# Design review: a minibinder for archaeal elongation factor 1-beta

The target is elongation factor 1-beta from Archaea.

Target sequence: MGKVAAVYNMVPESPEINPEDIVKAIPSVLPDGVGVNNVVIKPFAFGLKIIEVTCIMDDAAGIIEKLEEALRSIPNVQSVENTMVTLI

Starting binder sequence: SSEPLTPEERKENRKKVRKIERRLKKKVREITGDPQYDLLVSALAALVGSGAVKPGEFGDELERLIREAFKDHEKIRDLVRREMKEFFKENQ

The predicted pose of the binder on its target:
């Protein structure tokens, strides 16, 4: 029953989207037992910023994909990619 | 005209862009074997779908972005050009 940290990168649907609006919505879509450890808004490409979210959760079957879909459900998000999973 | 897209038009445009995004990610993964390009494909799709990048004959700004993002991968650049050309053709 260990903990995992998972990193997701979220791409906004346009450069006109304020990334902070996406960040503000994250707590409302998290599955039970998932916490946000860190959020970084950073320049990426083409004048777009991306949102890097590190979440901590119990290691359970399907949780990585469930969280990915939850983050993808936030308005104005073009894509969500899980880029790292680490036992902690 | 240069009027903003209506809500219905934005919804339909996003659907088309997401199909192209998925197709591009699959093809780029087949060429490179490398998931690192997924975020770049998504960023380009977001720009195109939002109208932030507009076509010209070859879309000078779009062409610059494609060359910059995929500068070491001629096959990927050609692929991206074809997909964007089809997208703008369908939206004329």
């Amino acid at each position: 029953m260990g903990k995992v940290a998972a990193v997701y990168n979220m791409v906004p649907e346009s450069p006109e989207i304020n990334p902070e609006d996406i960040v503000k919505a994250i707590p409302s879509v998290l599955p039970d037992g998932v916490g946000v450890n860190n959020v970084v808004i950073k320049p990426f490409a083409f004048g777009l910023k991306i949102i890097e979210v590190t979440c901590i959760m119990d290691d359970a079957a399907g949780i990585i994909e469930k969280l990915e879909e939850a983050l993808r459900s936030i308005p104005n998000v073009q894509s969500v990619e899980n880029t790292m999973v680490t036992l902690i | 005209s240069s009027e903003p897209l209506t809500p219905e038009e934005r919804k339909e445009n996003r659907k088309k862009v997401r199909k192209i995004e998925r197709r591009l990610k699959k093809k780029v993964r087949e060429i490179t074997g490398d998931p690192q390009y997924d975020l770049l494909v998504s960023a380009l799709a977001a720009l195109v779908g939002s109208g932030a990048v507009k076509p010209g004959e070859f879309g000078d700004e779009l062409e610059r972005l494609i060359r910059e993002a995929f500068k070491d991968h001629e096959k990927i650049r050609d692929l991206v050009r074809r997909e964007m050309k089809e997208f703008f053709k369908e939206n004329q």

All structures and binding effects described here are computed, not measured.

## 1. L39S

The first candidate replaces binder L39, which sits on helix 2 against target N9, F44 and E81, with serine. The change is predicted to be tolerated, and the starting design remains the parent, meaning the best design so far.

Serine gives up target F44 and E81 but keeps N9 and hydrogen-bonds to it. That bond, with new contacts from binder L47, V53 and E61 to the target's phenylalanines, may offset the lost packing.

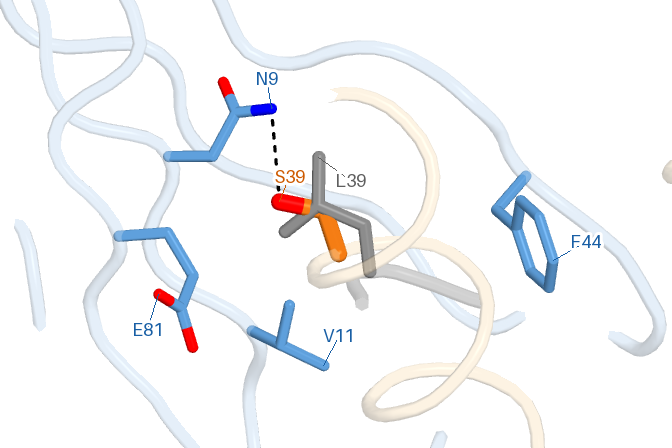
L39S beside target N9, V11, F44 and E81, with the old side chain gray, the new one orange and target residues blue. Each close-up shows one of several predicted models, with close polar atoms joined by dashes; the description keeps to bonds found in a majority of the models.

## 2. A43Y

Binder A43, on helix 2, rests against target F44 and F46 and here becomes tyrosine. Computed binding goes down sharply.

The binder can no longer be placed reliably on the target. A methyl group lets the helix lie close to the target's rings, and a tyrosine probably needs more room than this arrangement offers.

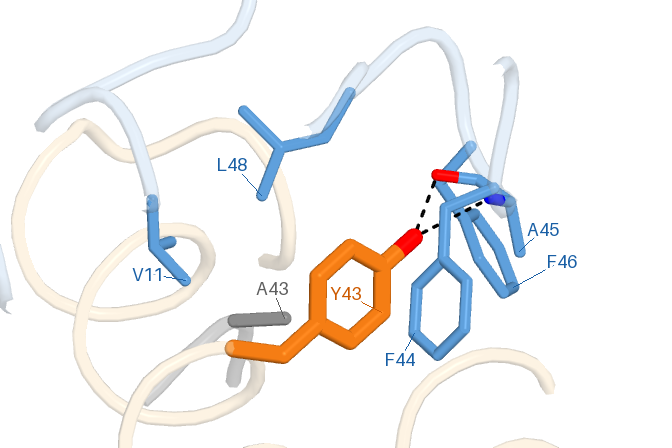
A43Y with target V11, F44, A45, F46 and L48.

## 3. L40V

Valine shortens binder L40, another helix 2 contact for target F44 and F46. Computed binding holds about level, so the parent stays.

V40 has no consistent partner, and binder L39 and A43 also lose some packing. Meanwhile, binder L47 reaches target F44, and binder V53 and E61 reach target F46. The binder appears able to cover these rings in more than one way.

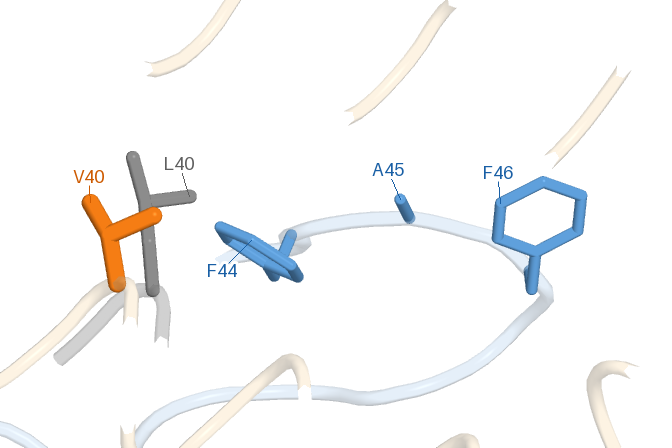
L40V near target F44, A45 and F46.

## 4. S50L

Farther along helix 2, binder S50 touches the target loop residue S14. Putting leucine here is predicted to be severely damaging.

No dependable model of the complex emerges. The likely difficulty is that a bulky nonpolar side chain replaces a small polar one where the helix meets the loop.

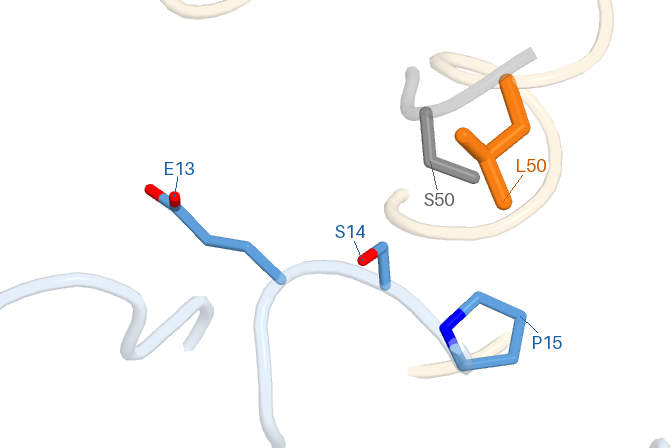
S50L laid onto the parent's pose, with target E13, S14 and P15.

## 5. S42I

This candidate puts isoleucine at binder S42, a helix 2 residue that contacts target V11 and hydrogen-bonds to target S79. The result is a large fall in computed binding.

The bound arrangement becomes uncertain. Isoleucine lacks the hydroxyl for that bond and brings a branched side chain up against the target's strands; either could be responsible.

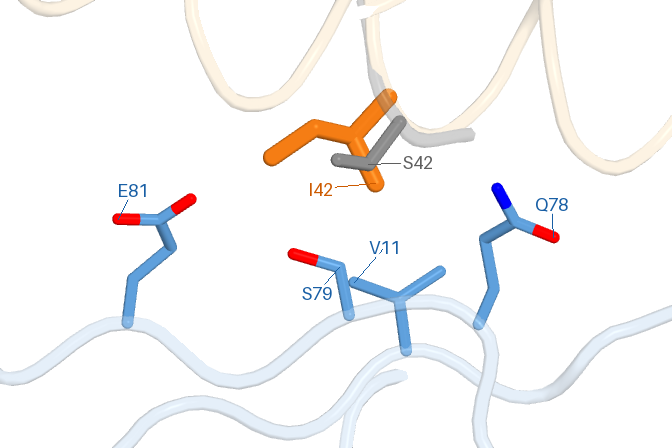
S42I facing target V11, Q78, S79 and E81.

## 6. E21I

On helix 1, binder E21 lies against target Q78 and hydrogen-bonds to it. With isoleucine in its place, computed binding drops steeply.

The prediction does not settle on a trustworthy pose. A hydrocarbon cannot accept a hydrogen bond from the glutamine amide, which suggests that this site needs a polar partner.

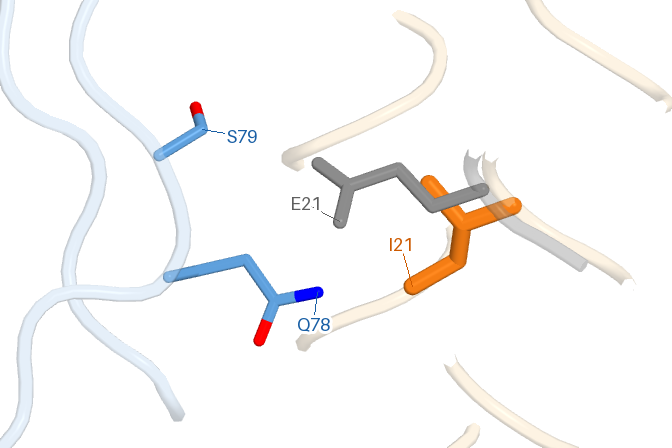
E21I alongside target Q78 and S79.

## 7. L39R

Arginine now replaces binder L39, the leucine against target N9, F44 and E81. The change is predicted to be damaging.

Of those partners, R39 keeps only N9. Binder R18 also loses its hydrogen bond to the backbone of target V77, and binder E21 its packing against target Q78. Since serine is tolerated here, arginine's length or charge is a likelier cause than the missing leucine contacts.

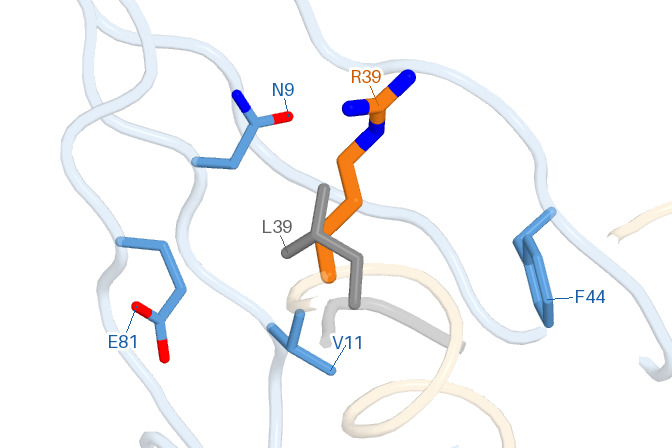
L39R among target N9, V11, F44 and E81.

## 8. L47Y

Binder L47, on helix 2, touches the target loop residues P15 and F46 and is changed to tyrosine. Computed binding goes up, and this candidate becomes the parent.

Y47 keeps target F46 and releases P15. Nearby, binder A46 gains target L48, while binder A43 loses target F46. An aromatic ring may be a better partner for the phenylalanine, although the shifted packing could also contribute.

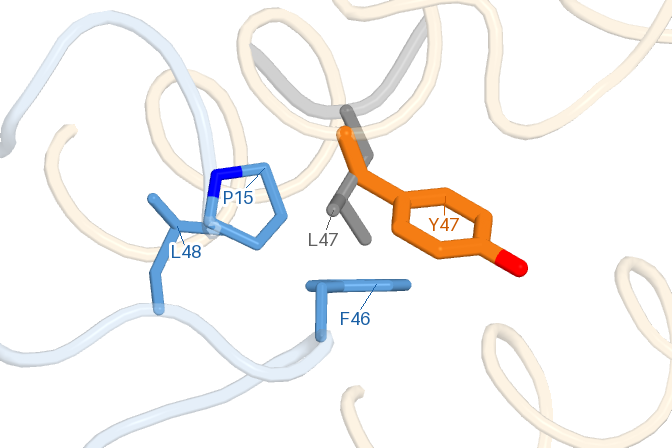
L47Y with target P15, F46 and L48.

## 9. L65Q

In the L47Y parent, glutamine replaces binder L65, a helix 3 neighbor of target F46. Computed binding is essentially unchanged, and the change is not kept.

Q65 still touches the same ring. Its methylene groups can plausibly supply that contact, so a fully nonpolar side chain seems unnecessary here.

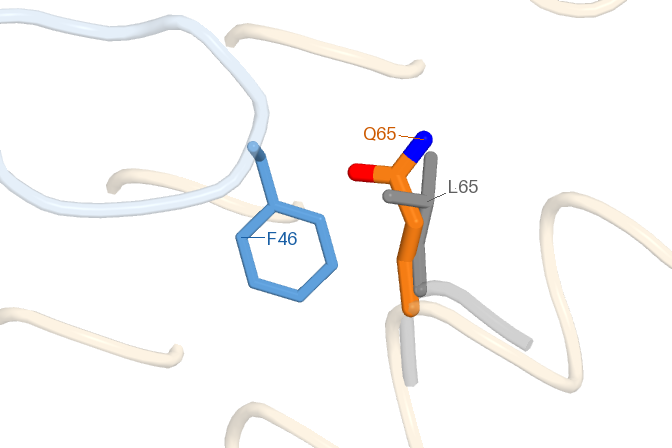
L65Q next to target F46.

## 10. R14I

Binder R14 reaches from helix 1 to lie against target E13. Exchanging it for isoleucine sends computed binding down.

I14 makes no lasting contact with the target. A long, positively charged side chain suits the acidic loop residue, and isoleucine probably lacks both the reach and the attraction.

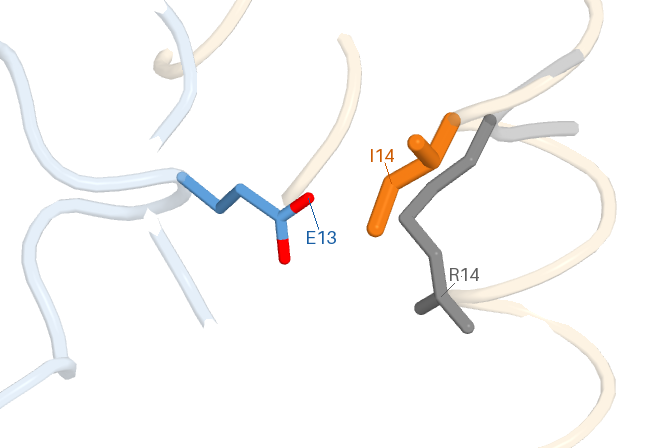
R14I and target E13.

## 11. A43L

Leucine takes the place of binder A43, which in this parent touches target F44 and L48. This is predicted to be highly damaging.

L43 retains both partners and adds target V11 and I50. However, binder L39 loses target N9 and E81, and binder A46 loses target L48. The larger residue seems to make its own contacts at the expense of the helix's overall fit, consistent with the result for tyrosine.

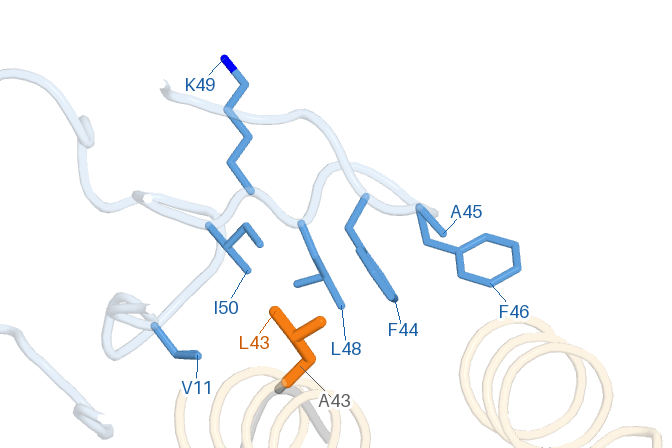
A43L amid target V11, F44, A45, F46, L48, K49 and I50.

## 12. L39Y

Binder L39, now in contact with target N9, F44, I50 and E81, becomes tyrosine. Computed binding falls far below that of the parent.

The modelled complex is too uncertain to assign contacts. Taken with serine and arginine, the result points to a size limit: this position accepts something smaller than leucine, but neither of the larger residues tried.

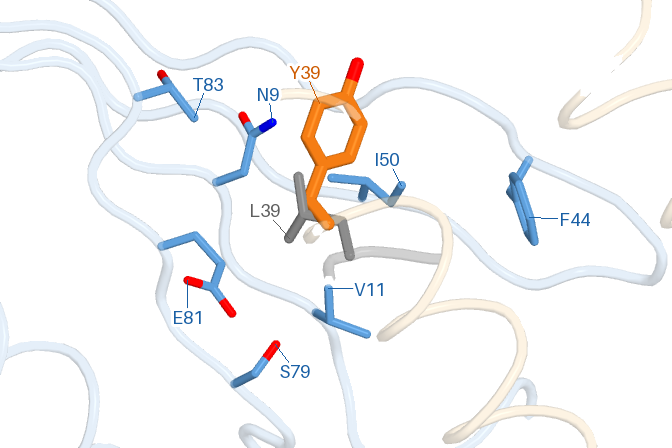
L39Y with target N9, V11, F44, I50, S79, E81 and T83.

## 13. N13W

Tryptophan replaces binder N13, a helix 1 residue with no consistent target contact. The change is predicted to be advantageous and is carried forward, making the parent N13W+L47Y.

W13 does not engage the target either, and binder R18 loses its hydrogen bond to the backbone of target V77. The contacts do not explain the gain; an effect within the binder's own fold is one possibility.

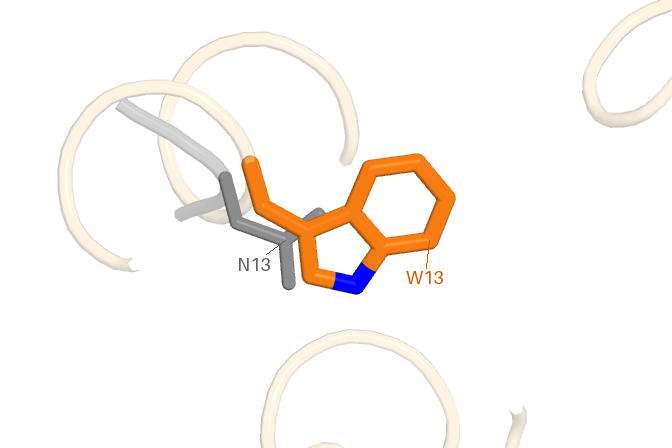
N13W, with no target residue near enough to draw.

## 14. R81L

Binder R81, on helix 4, has no regular partner on the target and is changed to leucine. Computed binding rises, and the parent becomes N13W+L47Y+R81L.

L81 also stays out of the interface, but contacts appear elsewhere. Binder R29 forms a salt bridge with target E81, binder D38 touches that same glutamate, and binder P35 meets target T83. The leucine may act indirectly by adjusting how the helices sit together.

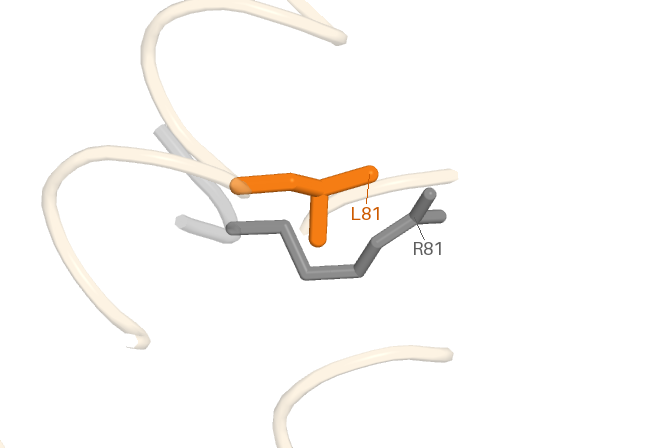
R81L, with no target residue within drawing range.

## 15. A43I

This candidate places isoleucine at binder A43, whose partner in the current parent is target F44. Computed binding goes down by a wide margin.

I43 touches target V11, F44, A45, F46 and L48, and binder R14 gains a salt bridge with target E13. Yet binder E21, P35 and D38 lose their packing against target Q78, T83 and E81, respectively. As with the other large residues here, added bulk probably disturbs the seating of the binder.

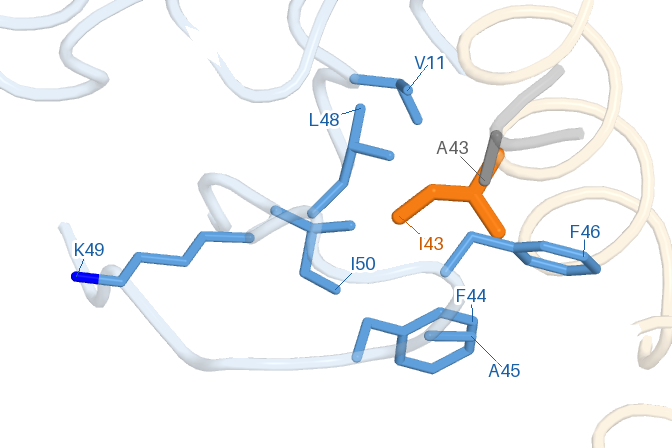
A43I amid target V11, F44, A45, F46, L48, K49 and I50.

## 16. I66W

On helix 3, binder I66 borders target F46. A tryptophan at this position is predicted to be strongly damaging.

W66 still touches target F46 and the other contacts are unchanged, so they offer no explanation. The large indole may crowd the binder's own core.

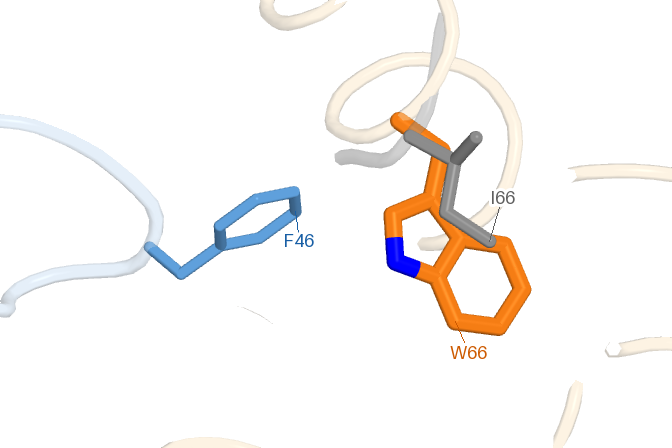
I66W beside target F46.

## 17. F70P

Proline replaces binder F70, which also meets target F46 from helix 3. Computed binding declines.

P70 only grazes target F44 and A45. Binder A69 loses target F46 and binder L39 loses target I50, although binder L40 and A43 gain contacts. Removing the aromatic ring and putting proline into a helix could each account for the drop.

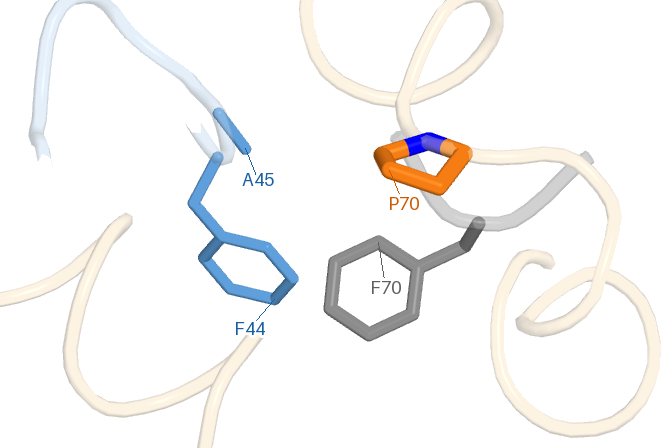
F70P with target F44 and A45, the parent binder laid onto the new pose.

## 18. L40I

Binder L40, which in this parent lies against target F44, is exchanged for its isomer isoleucine. The swap is predicted to be tolerated, and the parent is retained.

I40 keeps target F44. Binder A43 gains target A45 and L48, while binder F70 loses target F46. As with valine, the surrounding packing seems to adjust at little cost.

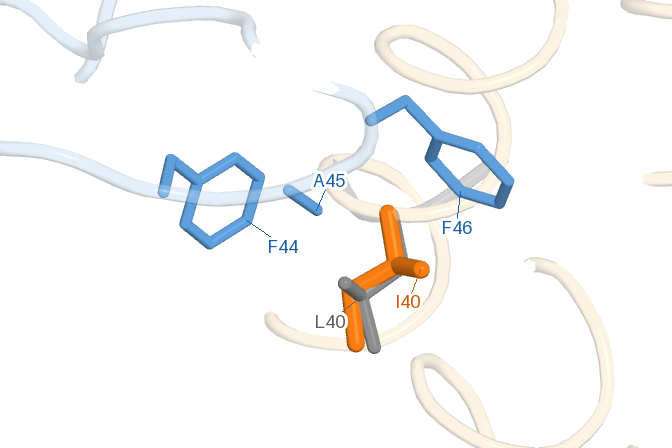
L40I near target F44, A45 and F46.

## The preferred design and what the target wants

The best design of the series is N13W+L47Y+R81L, with computed binding far above that of the start.

Final binder sequence: SSEPLTPEERKEWRKKVRKIERRLKKKVREITGDPQYDLLVSALAAYVGSGAVKPGEFGDELERLIREAFKDHEKIRDLVLREMKEFFKENQ

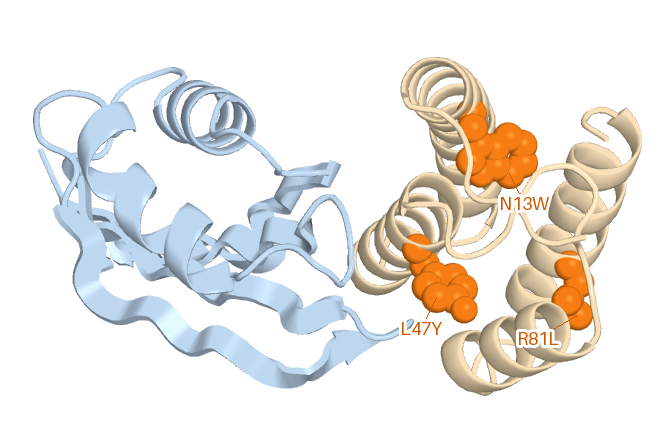
The whole final complex, with the target pale blue, the binder pale orange and the side chains changed by N13W+L47Y+R81L as orange spheres.

The predictions favor a binder that lays helix 2 closely against the target and covers target F44 and F46 with largely nonpolar side chains. Binder Q36, L39, L40 and A43 meet target F44, while binder L44, Y47, L65, I66, A69 and F70 surround target F46. Tyrosine is preferred to leucine at binder position 47. There is latitude at 40 for valine or isoleucine, at 65 for glutamine, and at 39 for serine.

Where the fit appears tight, the predictions favor small binder residues: alanine at 43, serine at 42 to hydrogen-bond with target S79, and serine at 50 beside target S14. Helix 1 supplies the polar complement, with binder R14 and R18 at target E13, binder E21 at target Q78, and binder K25 and R29 at target E81. Of these helix 1 contacts, only R14 and E21 are tested, and both are preferred to isoleucine. Outside the interface, binder W13 and L81 are favored for reasons that remain uncertain.

The changes to avoid, on these predictions, are bulky residues at binder positions 42, 43 and 50, arginine or tyrosine at 39, tryptophan at 66 and proline at 70. Position 43 gives the clearest lesson: a larger side chain can touch more of the target and still lower computed binding sharply.